# Designing a nanobody against an HPt domain

How does a protein grip a helical surface covered in mixed charges? This site, on an HPt domain-containing protein from Lachnospiraceae, sets acidic side chains beside lysines, with a few neutral polar and hydrophobic residues among them. Water solvates charged groups well, so a binder that covers them must offer suitable partners in return.

The target sequence: MSMVDELKELGANVDEAMQRFMNNAALYEKMLKKLPNMMKGKQVMEAIETGNIDGAIEIAHTLKGVLGNLSITPLYEAYTDIVALLRQNDMEKAKSILENSFPVEEKVAACIEKYQ

The starting nanobody: QVQLVESGGGLVQAGGSLRLSCAASGFTSILYTMYWYRQAPGKEREWVAAIESYSGTTRYADSVKGRFTISRDNAKNTVYLQMNSLKPEDTAVYYCNVFELPRGGRARDYWGQGTQVTVSA

Here is the predicted structure of the unmutated complex.
Amino acid sequence: MSMVDELKELGANVDEAMQRFMNNAALYEKMLKKLPNMMKGKQVMEAIETGNIDGAIEIAHTLKGVLGNLSITPLYEAYTDIVALLRQNDMEKAKSILENSFPVEEKVAACIEKYQ
Amino acid sequence: QVQLVESGGGLVQAGGSLRLSCAASGFTSILYTMYWYRQAPGKEREWVAAIESYSGTTRYADSVKGRFTISRDNAKNTVYLQMNSLKPEDTAVYYCNVFELPRGGRARDYWGQGTQVTVSA
């Protein structure tokens, strides 16, 4: 089982990714290998908890973009909601999504790290 | 379909108490949080209290801590907000809300119709 096959089982939209990367699976895998260093969900949580809401939005919005570009759909959708809720000043719901996302973030990062 | 039916609002003097109820049905997930929000005229809706379905953990906005208590009757799938030591500043439409966190897809957000609470001086 390949890294991409495992990520598909975790919810990655591989068909979308192949369209974006012009069927270059090696390029997609190369870009995926950068994702664990960018997986900053805990830093978003810390920013919220210390009152740095603008910083939380900045980090979360960057993660949303990266996850979208790599077609990690479950996390992209979570960060889409997190950014919207933070902009609405609903910290409680944003934190709830973020905590629910941590296990998925860990599984995605662990999957990629296995193939480093 | 998720359905939320709120009741218990009304007019009360400052220092008084009210208990709001929210009967909820139609959930397909066990991972959800039930909330109370409120919206005063001309103001944005604000969070008041939360109770998690699986753990029973409760949380409160600072403005209501020590005065409001959220609880749940598991047998009736009903959430309550006991409001004590009410102040005129608590005057608002109170909304029951269910926030369902599915395994995949976007979070699902269900709102009741709201119930008016008016606290007179």

Residues are numbered sequentially along each chain, not by an antibody scheme. All structures and binding effects here are computed, and none has been measured. Each variant is built on and compared with the running best, initially the starting nanobody.

## 1. Y35E and F99Y

Combining Y35E in CDR1 with F99Y in CDR3 is predicted to be very damaging. Both original rings rest against target K93, and F99 also meets target I97. The variant cannot be placed reliably. Added polarity may spoil this packing, but neither mutation can be blamed alone.

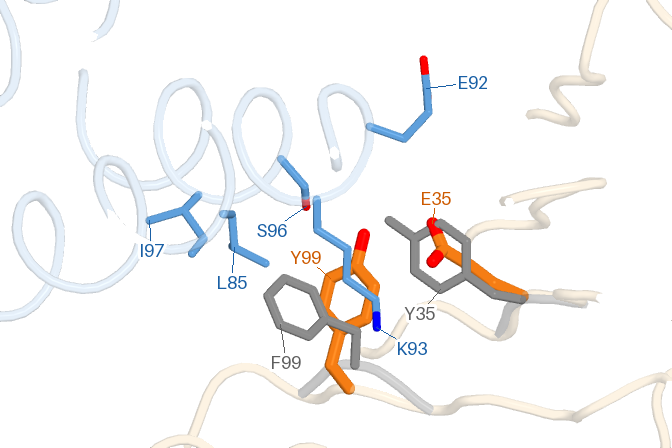
Y35E and F99Y laid onto the earlier pose, with old side chains gray, new ones orange, and target L85, E92, K93, S96 and I97 blue. Throughout, dashed lines are the polar contacts of just the one model drawn; the discussion ignores those that don't recur across predictions.

## 2. T33V

T33V, in CDR1, ranks better and becomes the running best. Valine replaces threonine's hydroxyl with a methyl, and either residue only grazes target S96. The benefit may be indirect: binder Y35 gains hydrogen bonds to target S96 and the E92 backbone, while the backbone of binder P102 gains one to target N100.

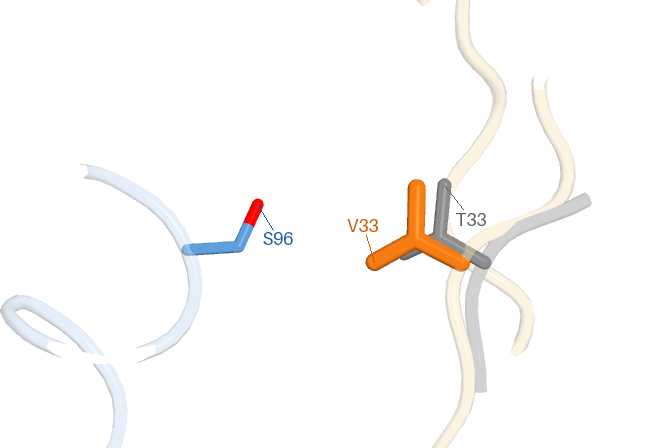
T33V beside target S96.

## 3. N97L and R106E

The CDR3 pair N97L and R106E ranks far worse. In the running best, N97 hydrogen-bonds to target K93, while R106 lies along target E77, T80 and D81, forming a salt bridge with D81. Leucine's side chain cannot hydrogen-bond, and glutamate would face an acidic patch. Either could explain why no dependable complex emerges.

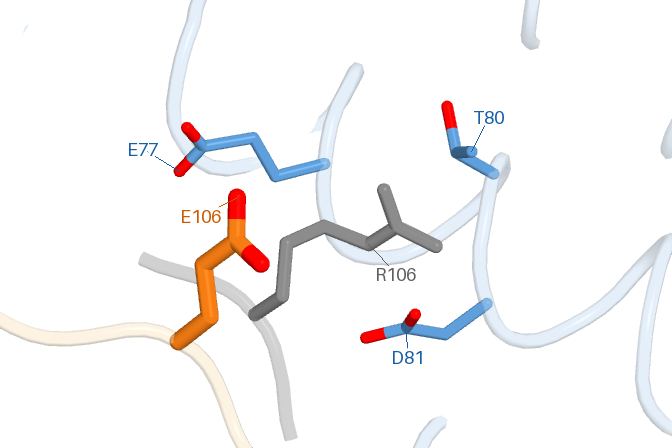
R106E laid onto the earlier pose, with target E77, T80 and D81.

## 4. E52K

Reversing a CDR2 charge with E52K is predicted to be advantageous. The glutamate sits near another negative charge, target E99, whereas lysine forms a salt bridge with it. Turning repulsion into attraction is the likely benefit, and E52K joins T33V in the running best.

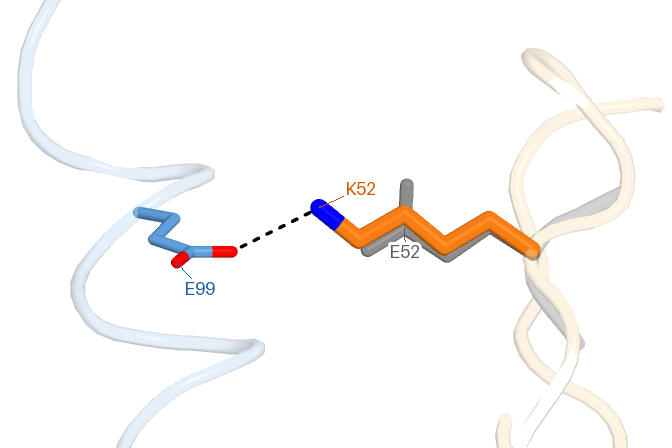
E52K beside target E99.

## 5. N97W

N97W is predicted to be severely damaging. Asparagine offers target K93 a hydrogen bond, while the tryptophan variant has no convincing placement. The indole lacks asparagine's acceptor oxygen and is probably too bulky for this spot at the base of CDR3.

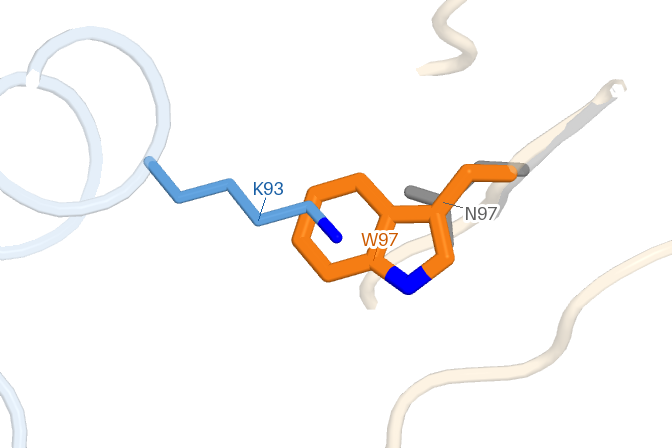
N97W laid onto the earlier pose, with target K93.

## 6. I30D and N97S

With I30D in CDR1 and N97S in CDR3, the design ranks better, and both are carried forward. Position 30 makes no lasting target contact in either form. Serine keeps the hydrogen bond to target K93, and new packing appears between binder F99 and target L85, and between binder D109 and target K93. A smaller residue may let its neighbors settle closer, though the two mutations' contributions cannot be separated.

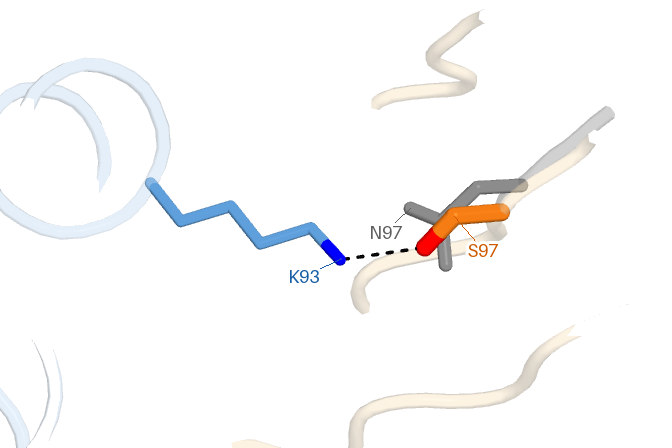
N97S beside target K93.

## 7. F99L and L101I

F99L and L101I, both in CDR3, are predicted to be tolerated together, ranking about level with the running best, which stays. L99 keeps target K93 and I97 but loses L85, and I101 keeps target N100 but loses S96 and I97. Hydrogen bonds from binder Y35 to the target E92 backbone and from binder P102 to target N100 disappear, and binder D109 nears the like-charged target D90. These contacts do not explain why the ranking holds.

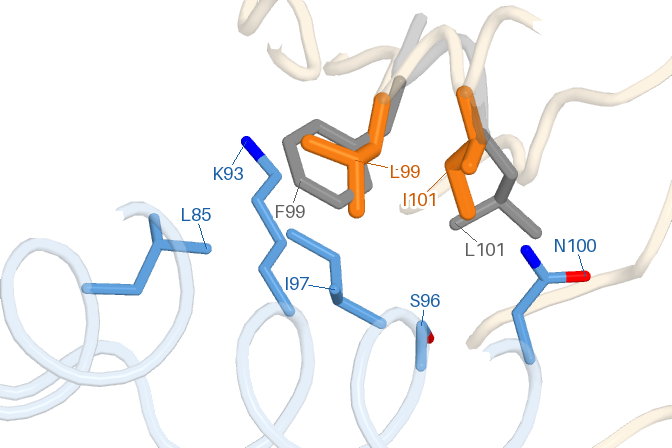
F99L and L101I with target L85, K93, S96, I97 and N100.

## 8. Y54G and F99L

Pairing Y54G in CDR2 with F99L ranks about the same, and neither is kept. Position 54 has no stable target contact before or after. L99 again misses target L85, binder Y35 loses its bond to the target E92 backbone, and binder L101 leaves target S96 and I97. Leucine's remaining hydrophobic contact with target K93 and I97 may be enough at position 99.

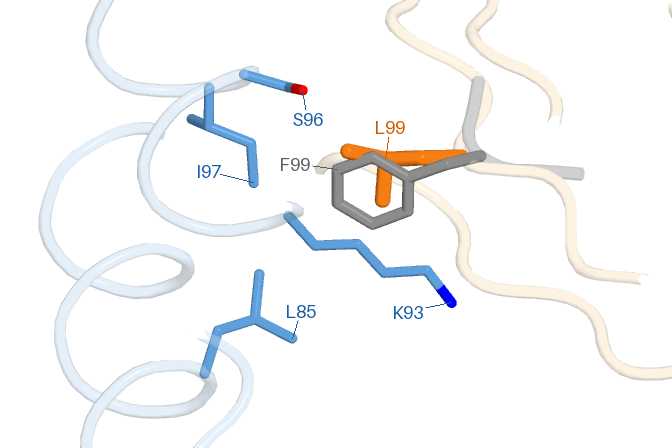
F99L with target L85, K93, S96 and I97.

## 9. P102E

P102E, in CDR3, ranks far worse. Its backbone hydrogen bond to target N100 survives, but binder L101 loses target S96 and I97, and binder Y35 loses its bond to the target E92 backbone. Variant 8 tolerates those same losses, so the cause may lie elsewhere, perhaps in a loop loosened without proline or an extra acid near an acidic surface.

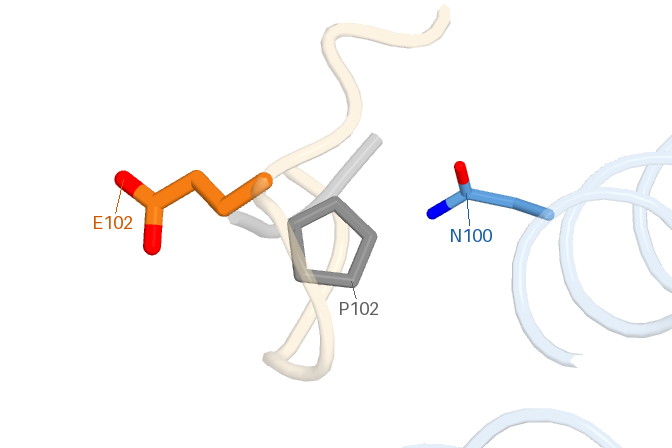
P102E beside target N100.

## 10. L101I

On its own, L101I ranks worse. Isoleucine touches target S96, I97 and N100 just as leucine does, but neighboring binder P102 loses its backbone hydrogen bond to N100. Branching closer to the backbone may nudge the loop. Any such cost seems to depend on context, since the mutation is tolerated alongside F99L.

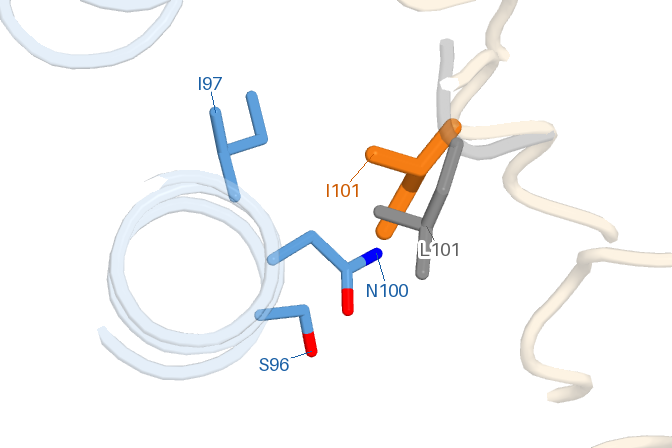
L101I with target S96, I97 and N100.

## 11. L101Y

The prediction for L101Y is strongly damaging. Tyrosine keeps contact with target I97 and hydrogen-bonds to S96, but gives up leucine's packing against S96 and N100. Binder Y35 also loses its hold on target E92, and binder P102 its bond to target N100. The larger ring seems to disturb more than its hydrogen bond repays.

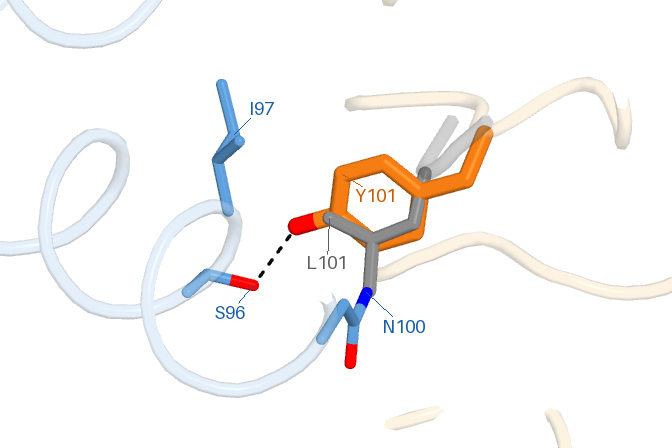
L101Y with target S96, I97 and N100.

## 12. F99W

F99W ranks far worse. Phenylalanine nestles against target L85, K93 and I97, whereas tryptophan leaves the complex without a trustworthy arrangement. Since the smaller leucine is tolerated in two variants, excess bulk is a plausible cause.

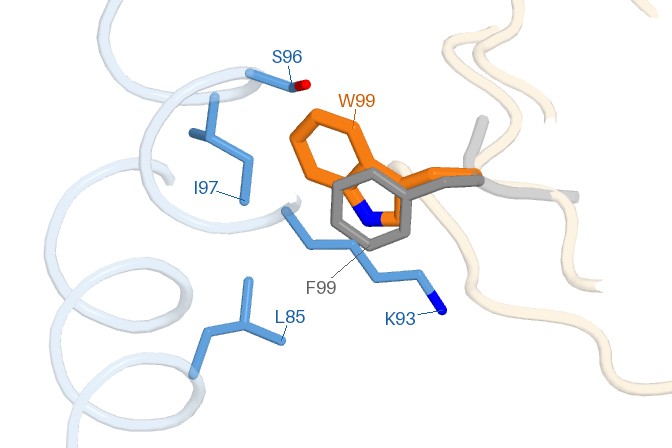
F99W laid onto the earlier pose, with target L85, K93, S96 and I97.

## 13. Y35A and F99N

Together, Y35A and F99N are predicted to be highly damaging. Y35 normally lies against target E92 and K93 and hydrogen-bonds to S96 and the E92 backbone, while F99 covers target L85, K93 and I97. No reliable binding mode remains, probably because so much nonpolar surface is gone, though each mutation's share is unknown.

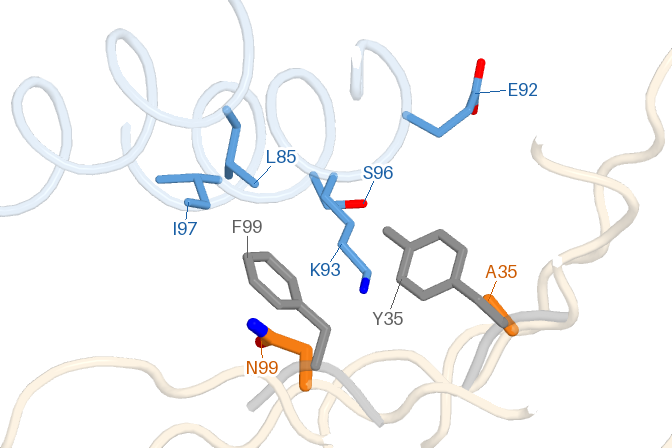
Y35A and F99N laid onto the earlier pose, with target L85, E92, K93, S96 and I97.

## 14. D109Q

The CDR3 mutation D109Q ranks far worse. Aspartate presses against target K93 and forms a salt bridge with it, and with neutral glutamine the nanobody's placement becomes uncertain. This suggests that a lysine so surrounded by binder residues needs a countercharge.

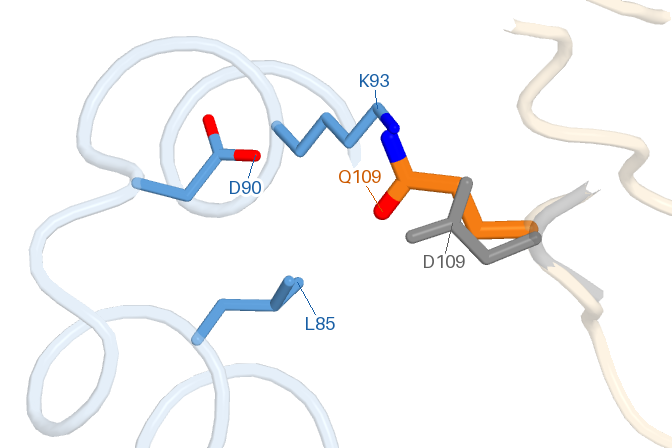
D109Q laid onto the earlier pose, with target L85, D90 and K93.

## 15. R106K

R106K is predicted to be damaging. Lysine preserves the salt bridge to target D81 and the packing against E77 and D81, but no longer touches T80. Arginine's broad, flat guanidinium group apparently contributes shape as well as charge.

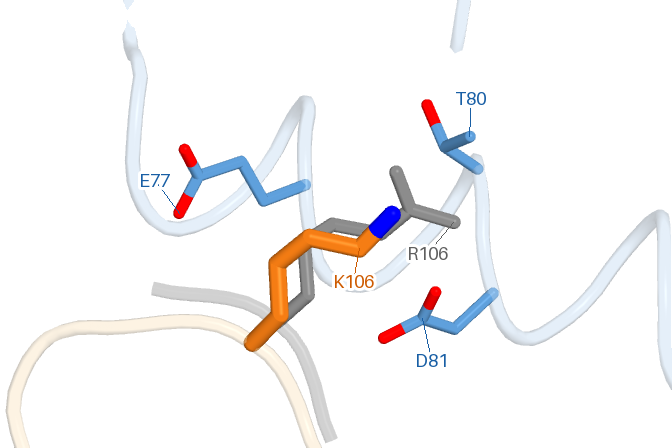
R106K with target E77, T80 and D81.

## 16. R59Y

With R59Y in CDR2, the design ranks far worse. Arginine forms a salt bridge with target E92, despite lying near the positive target K95. Tyrosine finds no consistent contact, and the nanobody shifts on the target, suggesting that the bridge helps set its orientation.

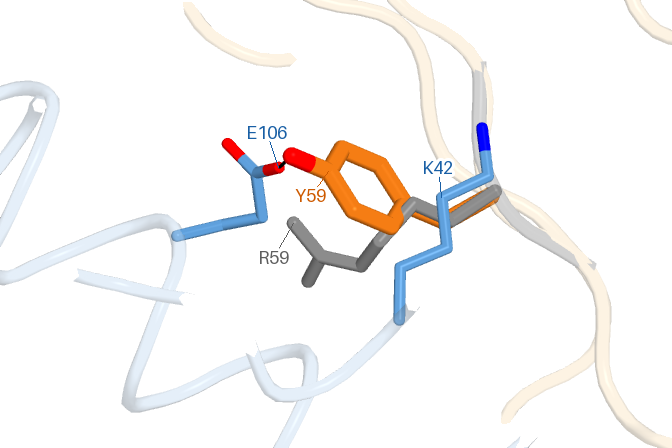
R59Y with the old binder laid onto the new pose, showing target K42 and E106.

## 17. Y35H

Y35H is predicted to be very damaging. Histidine still touches target K93, but loses tyrosine's packing against E92 and its hydrogen bonds to S96 and the E92 backbone. The shorter side chain probably cannot span these partners.

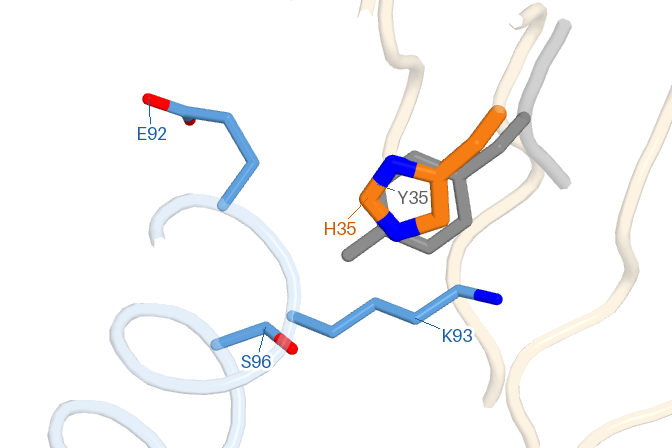
Y35H with target E92, K93 and S96.

## What this target wants

The overall best is variant 6, which carries I30D, T33V, E52K and N97S. It ranks far better than the starting nanobody, and its interface is predicted with confidence.

Its sequence: QVQLVESGGGLVQAGGSLRLSCAASGFTSDLYVMYWYRQAPGKEREWVAAIKSYSGTTRYADSVKGRFTISRDNAKNTVYLQMNSLKPEDTAVYYCSVFELPRGGRARDYWGQGTQVTVSA

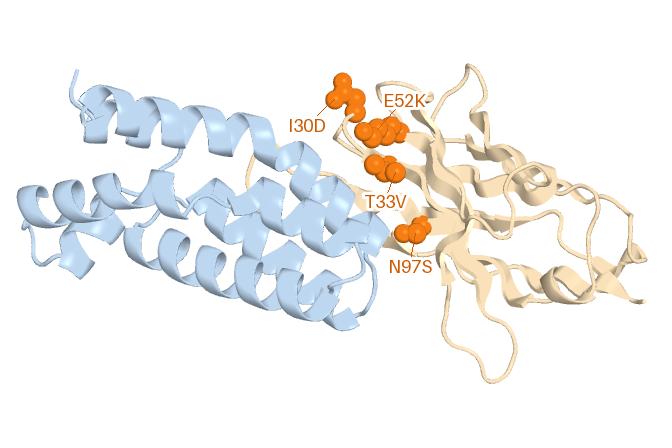
The final complex, with the target pale blue, the binder pale orange and side chains that differ from the start as orange spheres.

The predictions favor a binder built around target K93. Binder Y35, framework Y37 and F99 pack against it, a small polar residue at 97 supplies a hydrogen bond, and D109 supplies the countercharge. Position 35 does best with tyrosine's ring and hydroxyl. Position 99 suits a hydrophobic side chain no larger than phenylalanine, while leucine at 101 and proline at 102 fit the target helix around S96, I97 and N100.

Around that center, the predictions favor complementary charges: binder K52 for target E99, binder R59 for target E92 (which framework W47 also touches), and binder R106 for target D81, with arginine preferred to lysine there. They argue against large rings crowding binder positions 97, 99 and 101, an acid facing an acid, and removing the charged partners of target E92 and K93.